An arginine in a target loop stood at the centre of this binding site, offering a charged tip, a long side chain to pack against and a backbone open to hydrogen bonding. The target was a C-type lysozyme inhibitor domain-containing protein from Phyllobacteriaceae, and its partner was an 81-residue minibinder. Every structure and binding outcome described here was computed rather than measured.

Target sequence: MIVSFTYSAFATSIGVGNPYPVSNYKCEDGTRLAVRLLGDRASVSVNDAAEVDLPSKGPEGTTYSNGQWTLTIVQGRLSWGVGRAVPSLCVGG

Starting binder: SIDLSGMSAASRKRTLLELLPQLFSGPSDEESDRILTEVLRMLRAEGLSAEARRFFREHPIAGVEELPPDVRRAYYEILAA

This is the structural model for those sequences.
């Protein structure tokens, strides 16, 4: 079986300096988020769905929103907002 | 404007109760705000204020004072009903 050879190739590639690592979060409302910060936007997967881009809002790059979803990162905490609802706090990283 | 004039009372009520969560979790733009205001006032007029209050109890609004004035007034009318 040659499965282990293939795995070793992928592991080496994954271990080399990824400039946009994925951070996983779990929110109080049960939502799971996979977040990549790309400078001018965040790429977010909600509950393992396809990634959606959220543009950066404001001058400090701590808030990302597409008008419906809002993601705010302050002091290592992530806040996840949907529409008009009170945002859900998320832990992880 | 939402036009429900061709519907039975039961159909109107069901439609209004289905629209509320869609508008609440959707984008916050000027057109959506106008529709949400109208839906909240129709919910009150159809006697569905208690159902709307239950929805908001389960899905609290972020920043009530930052809502557009018409939306905020319609929201308070639901709470007071």
């Amino acid at each position: 079986m040659i499965v282990s050879f293939t795995y070793s190739a992928f592991a080496t590639s994954i271990g080399v300096g990824n400039p946009y690592p994925v951070s996983n979060y779990k929110c109080e409302d049960g939502t799971r988020l996979a977040v990549r910060l790309l400078g001018d936007r965040a790429s977010v997967s909600v509950n393992d769905a396809a990634e959606v881009d959220l543009p950066s809002k404001g001058p400090e790059g701590t808030t990302y929103s597409n008008g419906q979803w809002t993601l705010t990162i302050v002091q290592g905490r992530l806040s996840w907002g949907v529409g008009r609802a009170v945002p859900s706090l998320c832990v992880g990283g | 404007s939402i036009d429900l004039s061709g519907m039975s009372a039961a159909s109107r009520k069901r439609t209004l109760l289905e629209l509320l969560p869609q508008l609440f979790s959707g984008p916050s733009d000027e057109e959506s705000d106008r529709i949400l205001t109208e839906v909240l006032r129709m919910l009150r007029a159809e006697g569905l204020s208690a159902e709307a209050r239950r929805f908001f109890r389960e899905h609290p609004i972020a920043g009530v004072e930052e809502l557009p004035p018409d939306v905020r007034r319609a929201y308070y009318e639901i709470l007071a009903a």

In the starting model, that arginine, Arg84, formed a salt bridge with binder Asp33 and also met binder Phe24, Leu36 and Ala62. Binder Ser25 and Pro27 touched target Gln68, while Pro60 and Ala62 touched target Val86. Each mutant was built on and compared with the reference, meaning the best design so far.

## A62P

Binder Ala62, in a loop, shared a backbone hydrogen bond with target Arg84 and rested against Val86. The A62P mutant was predicted to associate far less readily than the reference and was dropped. It had no reliable bound pose. Proline lacks an amide hydrogen and restricts the backbone, either of which could have disrupted the pairing.

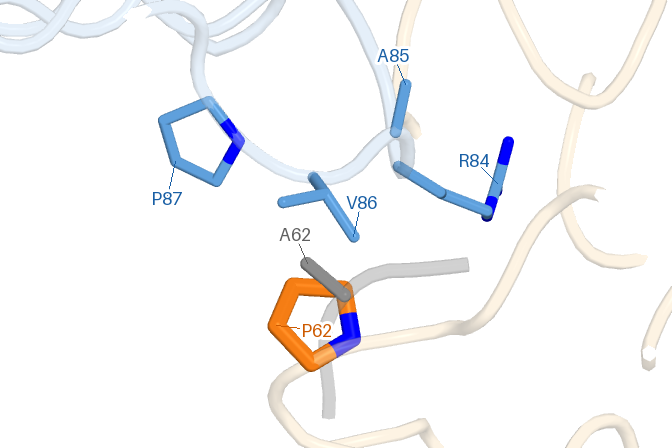
A62P, with the old side chain in gray, the new one in orange and target Arg84, Ala85, Val86 and Pro87 in blue. Dashes in these pictures mark polar contacts in a single prediction; only those that persist from model to model count as bonds in the text.

## L36F

Leu36, in the binder's second helix, lay against target Arg84. L36F improved predicted binding and became the reference. Phenylalanine kept the contact, and binder Leu23 and Pro27 gained backbone hydrogen bonds to Arg84. An aromatic face suits a positively charged guanidinium group and may have positioned the arginine better among its partners.

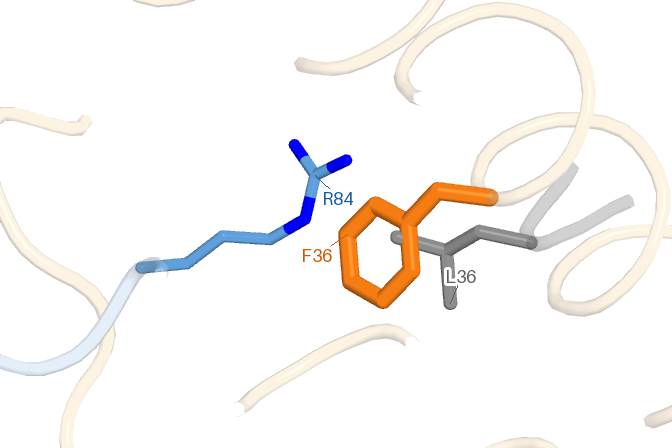
L36F beside target Arg84.

## F36E

Binder Phe36, now covering target Arg84, was changed to glutamate. With F36E in place, the target was engaged far worse in the prediction, so phenylalanine stayed. No dependable complex emerged. Although glutamate can pair with arginine, this position apparently needed nonpolar packing, and binder Asp33 already supplied a countercharge.

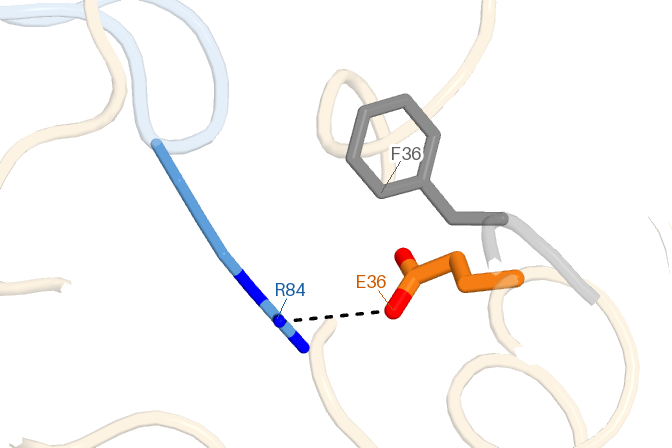
F36E beside target Arg84.

## F36D

Aspartate next replaced the same binder ring against target Arg84. The F36D mutant was predicted to associate far less readily than the reference. It could not be placed with confidence either. The similar result with acids of different lengths suggested that the trouble lay in trading a broad nonpolar surface for charge.

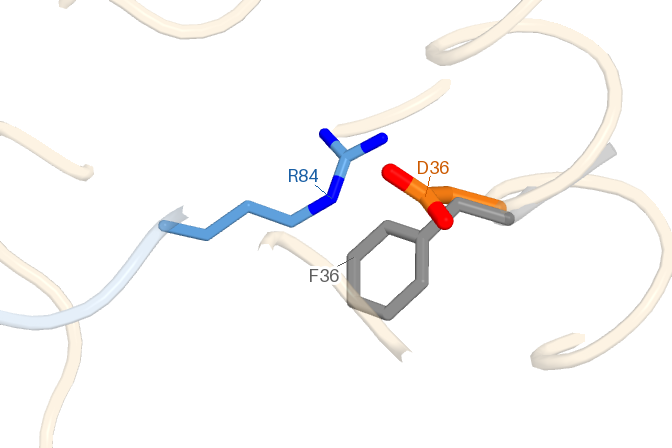
F36D laid onto the earlier design's pose, with target Arg84.

## G26S+S28H

In a binder loop, Gly26 grazed target Gln68 and Gly83, and Ser28 grazed target Gly67 and Arg84. G26S+S28H greatly impaired predicted binding, and neither replacement was kept. Ser26 hydrogen-bonded to Arg84, while His28 paired with the Gly67 backbone and leaned on Arg84, but binder Pro27 lost its backbone bond to the arginine. The loop may have been distorted despite the new contacts, though the replacements' effects could not be separated.

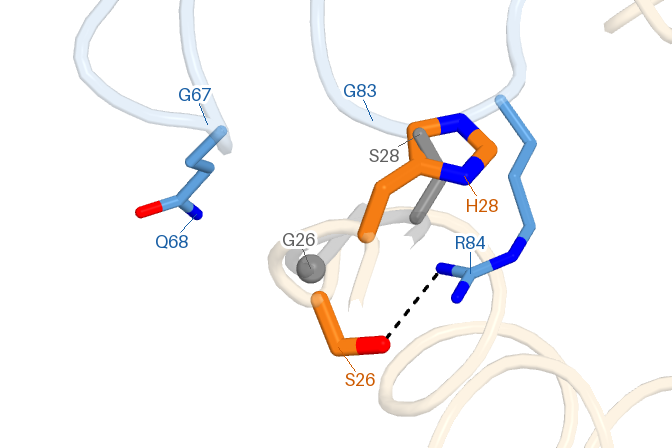
G26S+S28H among target Gly67, Gln68, Gly83 and Arg84.

## F24I

Phe24, in the binder's first helix, lay across target Arg84 and Ala85 and paired with the Arg84 backbone. With F24I in place, modelled engagement was far worse than for the reference. Isoleucine preserved the backbone bond and the Ala85 contact but no longer packed against Arg84, which also lost its bond to binder Pro27. The shorter, branched side chain probably could not cover the arginine as the ring had.

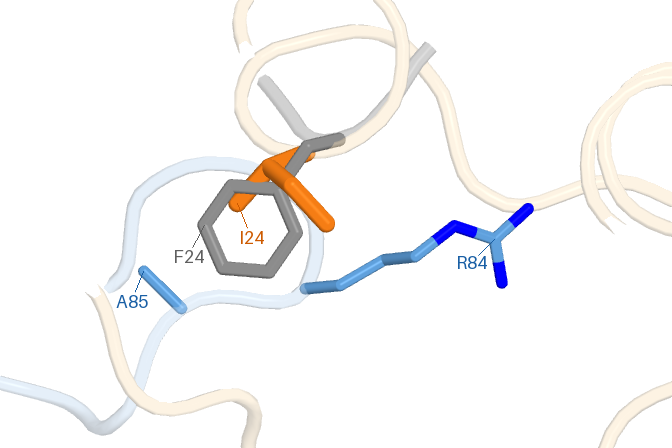
F24I next to target Arg84 and Ala85.

## L23E+F36V

Binder Leu23, in the first helix, hydrogen-bonded through its backbone to target Arg84, the residue under the Phe36 ring. The L23E+F36V mutant was predicted to associate far less readily than the reference and gave no trustworthy pose. Valine may have been too small, or the added charge may have unsettled the helix.

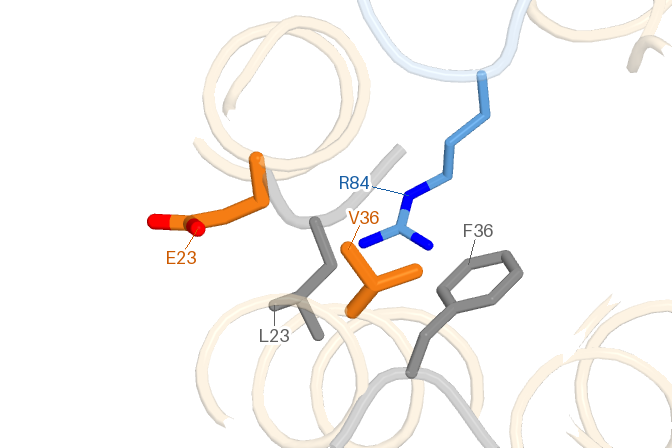
L23E+F36V with target Arg84.

## L23Y+F36E

The same binder neighbours of target Arg84, Leu23 and Phe36, became tyrosine and glutamate. L23Y+F36E severely impaired computed binding and was set aside. The bound arrangement was uncertain. F36E alone had done the same, so little could be inferred about tyrosine except that it offered no rescue.

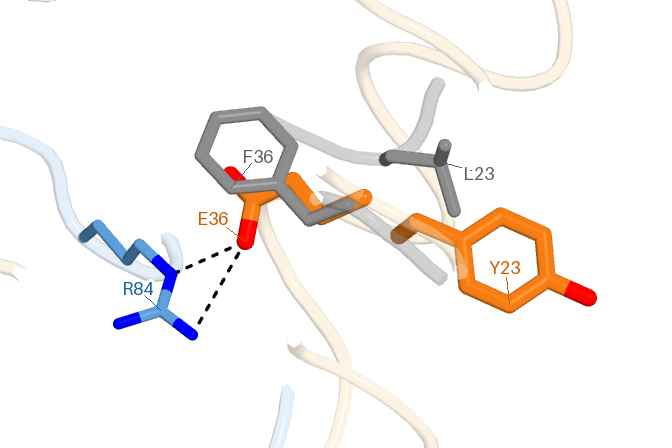
L23Y+F36E with target Arg84.

## G26Q

Binder Gly26, in light contact with target Gln68 and Gly83, was now replaced alone. With G26Q in place, predicted engagement was far worse than for the reference. Glutamine only brushed Gly83 and Arg84. Binder Ser32 gained a hydrogen bond to Arg84, but Pro27 lost its own. Together with the earlier mutant containing Ser26, this suggested that the loop needed glycine's small size or backbone freedom.

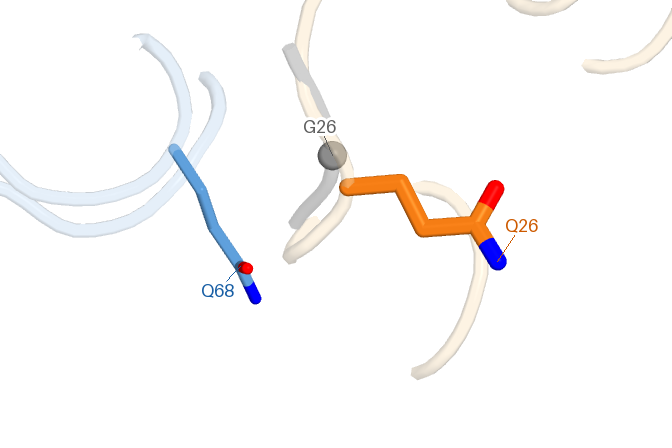
G26Q near target Gln68.

## S32W

Ser32, in the binder's second helix, made a backbone hydrogen bond to target Arg84. The S32W mutant was predicted to associate less readily than the reference. The bond disappeared, and tryptophan made only glancing contact with the arginine. Its bulk probably fitted poorly so close to the other residues around Arg84.

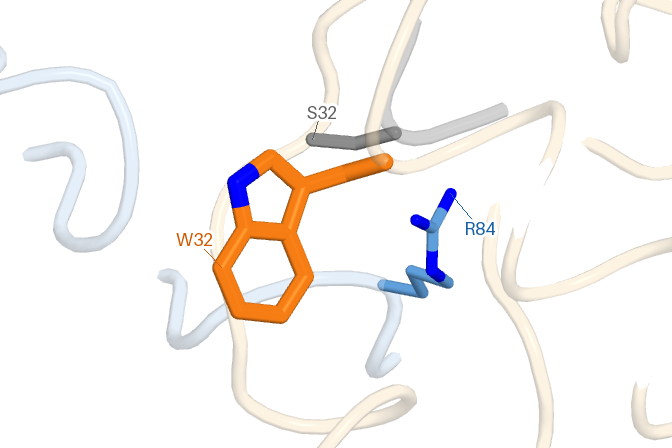
S32W beside target Arg84.

## L23M

Binder Leu23, whose backbone bonded to target Arg84, became methionine. L23M left predicted binding about where it was, and the reference still carried only L36F. The hydrogen bond persisted, as seemed reasonable for a main-chain contact when one hydrophobic side chain replaced another of similar size.

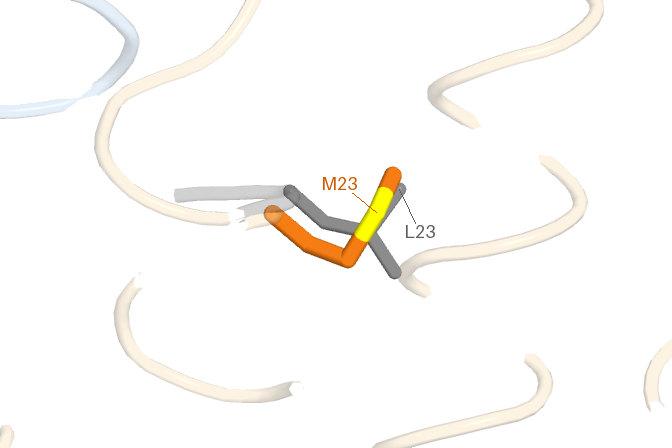
L23M, with no target residue near enough to be drawn.

## F24A

Binder Phe24, which covered target Arg84 and Ala85, was changed to alanine. With F24A in place, the target was engaged far worse in the model, and no convincing pose remained. Alanine could in principle have made the same backbone bond, so the ring's packing was probably needed to hold this segment in place.

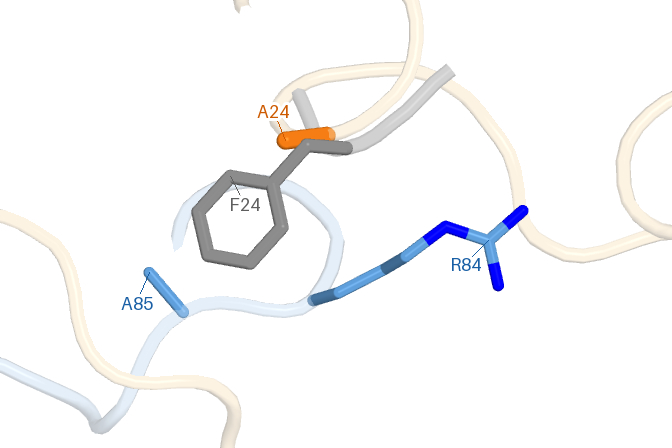
F24A next to target Arg84 and Ala85.

## S25F

Ser25, in the binder's first helix, formed a backbone hydrogen bond to target Gln68. The S25F mutant was predicted to associate more readily, and this replacement joined L36F in the reference. Phenylalanine kept the bond and reached Val82 on a target strand, while binder Ser28 gained backbone pairing with target Gly67. Covering the nonpolar valine likely helped and may have steadied the adjoining binder loop.

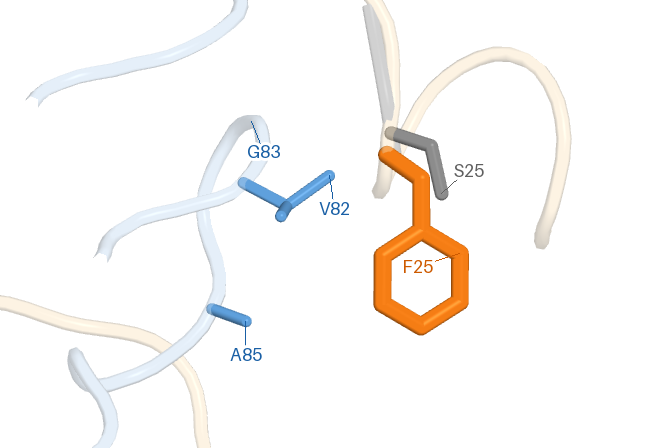
S25F with target Val82, Gly83 and Ala85.

## V71Q

Val71, in the binder's fourth helix, had no consistent contact with the target. V71Q sharply impaired predicted binding, so valine stayed. The mutant had no well-defined pose, and the interface contacts did not explain why. A polar side chain may have disturbed the binder's own packing.

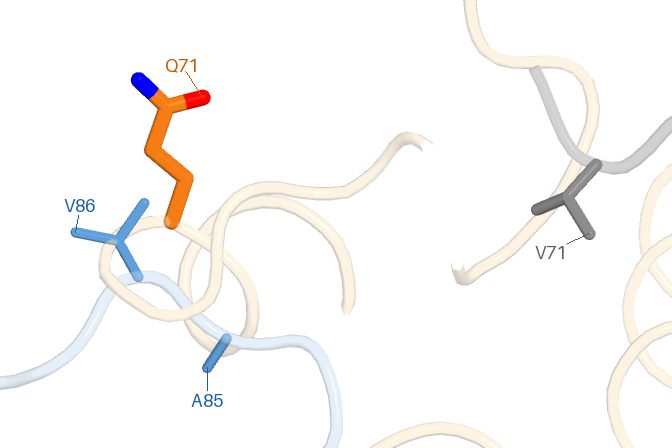
V71Q laid onto the earlier design's pose, with target Ala85 and Val86.

## F24L+A62F

Binder Phe24 and Ala62 both paired with the target Arg84 backbone, the former lying against Arg84 and Ala85 and the latter against Val86. With F24L+A62F in place, computed engagement was worse than for the reference, and neither was kept. Those contacts survived and Phe62 also reached target Pro87, but binder Leu23, Pro27 and Ser32 lost their backbone bonds to Arg84. Either replacement could have shifted the fit around the arginine.

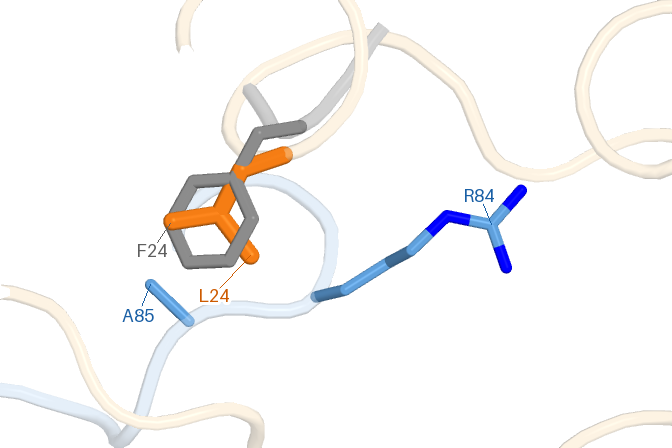
F24L next to target Arg84 and Ala85.

## L23M+S28V

Binder Leu23 bonded through its backbone to target Arg84, while Ser28 paired with target Gly67 and rested on Arg84. The L23M+S28V mutant was predicted to associate more readily and became the reference. Both positions kept their contacts, Val28 added packing against target Gly83, and binder Ser32 gained a hydrogen bond to Arg84. Binder Pro27 lost its bond to Arg84, and Pro60 its packing against target Val86. Since L23M alone had been neutral in an earlier reference, valine was the likelier contributor, although it was never tested alone.

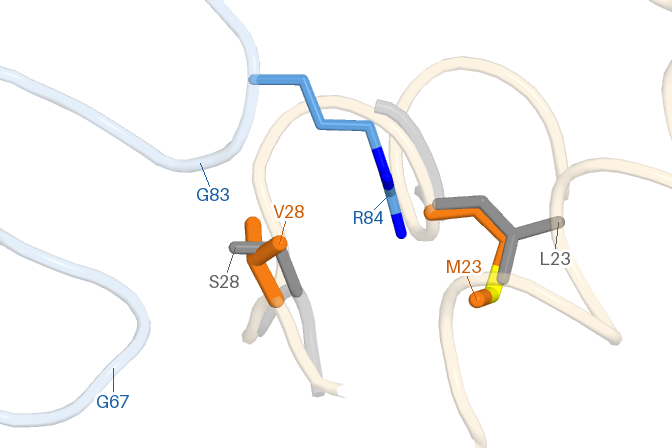
L23M+S28V with target Gly67, Gly83 and Arg84.

## What the predictions favored

The best design carried L23M+S25F+S28V+L36F and ranked far above the start in predicted binding, with a confidently modelled interface.

Final binder: SIDLSGMSAASRKRTLLELLPQMFFGPVDEESDRIFTEVLRMLRAEGLSAEARRFFREHPIAGVEELPPDVRRAYYEILAA

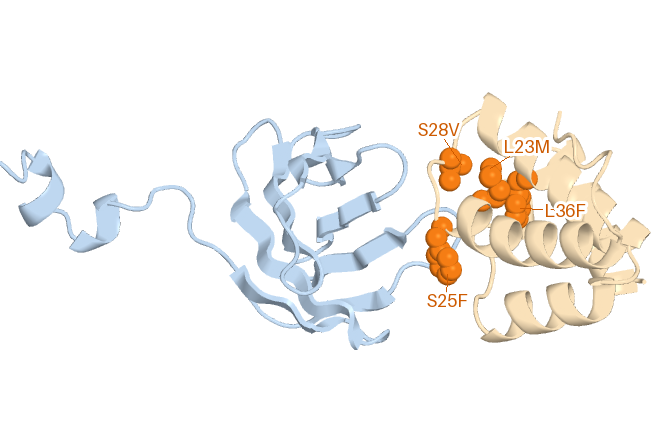
The whole final complex, with the target in pale blue, the binder in pale orange and side chains that differ from the start as orange spheres.

The predictions favored a binder that enclosed target Arg84, with phenylalanines at 24 and 36 for packing, Asp33 for a salt bridge and a small serine at 32 for hydrogen bonding. Around this centre they favored nonpolar cover, from Phe25 on target Val82 and probably Val28 on target Gly83.

Backbone hydrogen bonds carried much of the rest, joining binder positions 23, 24 and 62 to target Arg84, 25 to Gln68, 28 to Gly67 and 60 to Val86. Binder position 23 accepted leucine or methionine, while Gly26 and Val71 were best left alone despite having little or no target contact.

The predictions disfavored acids at 36, smaller aliphatic residues at 24, tryptophan at 32 and proline at 62. New contacts did not by themselves ensure better predicted binding, since several mutants gained some and still ranked lower.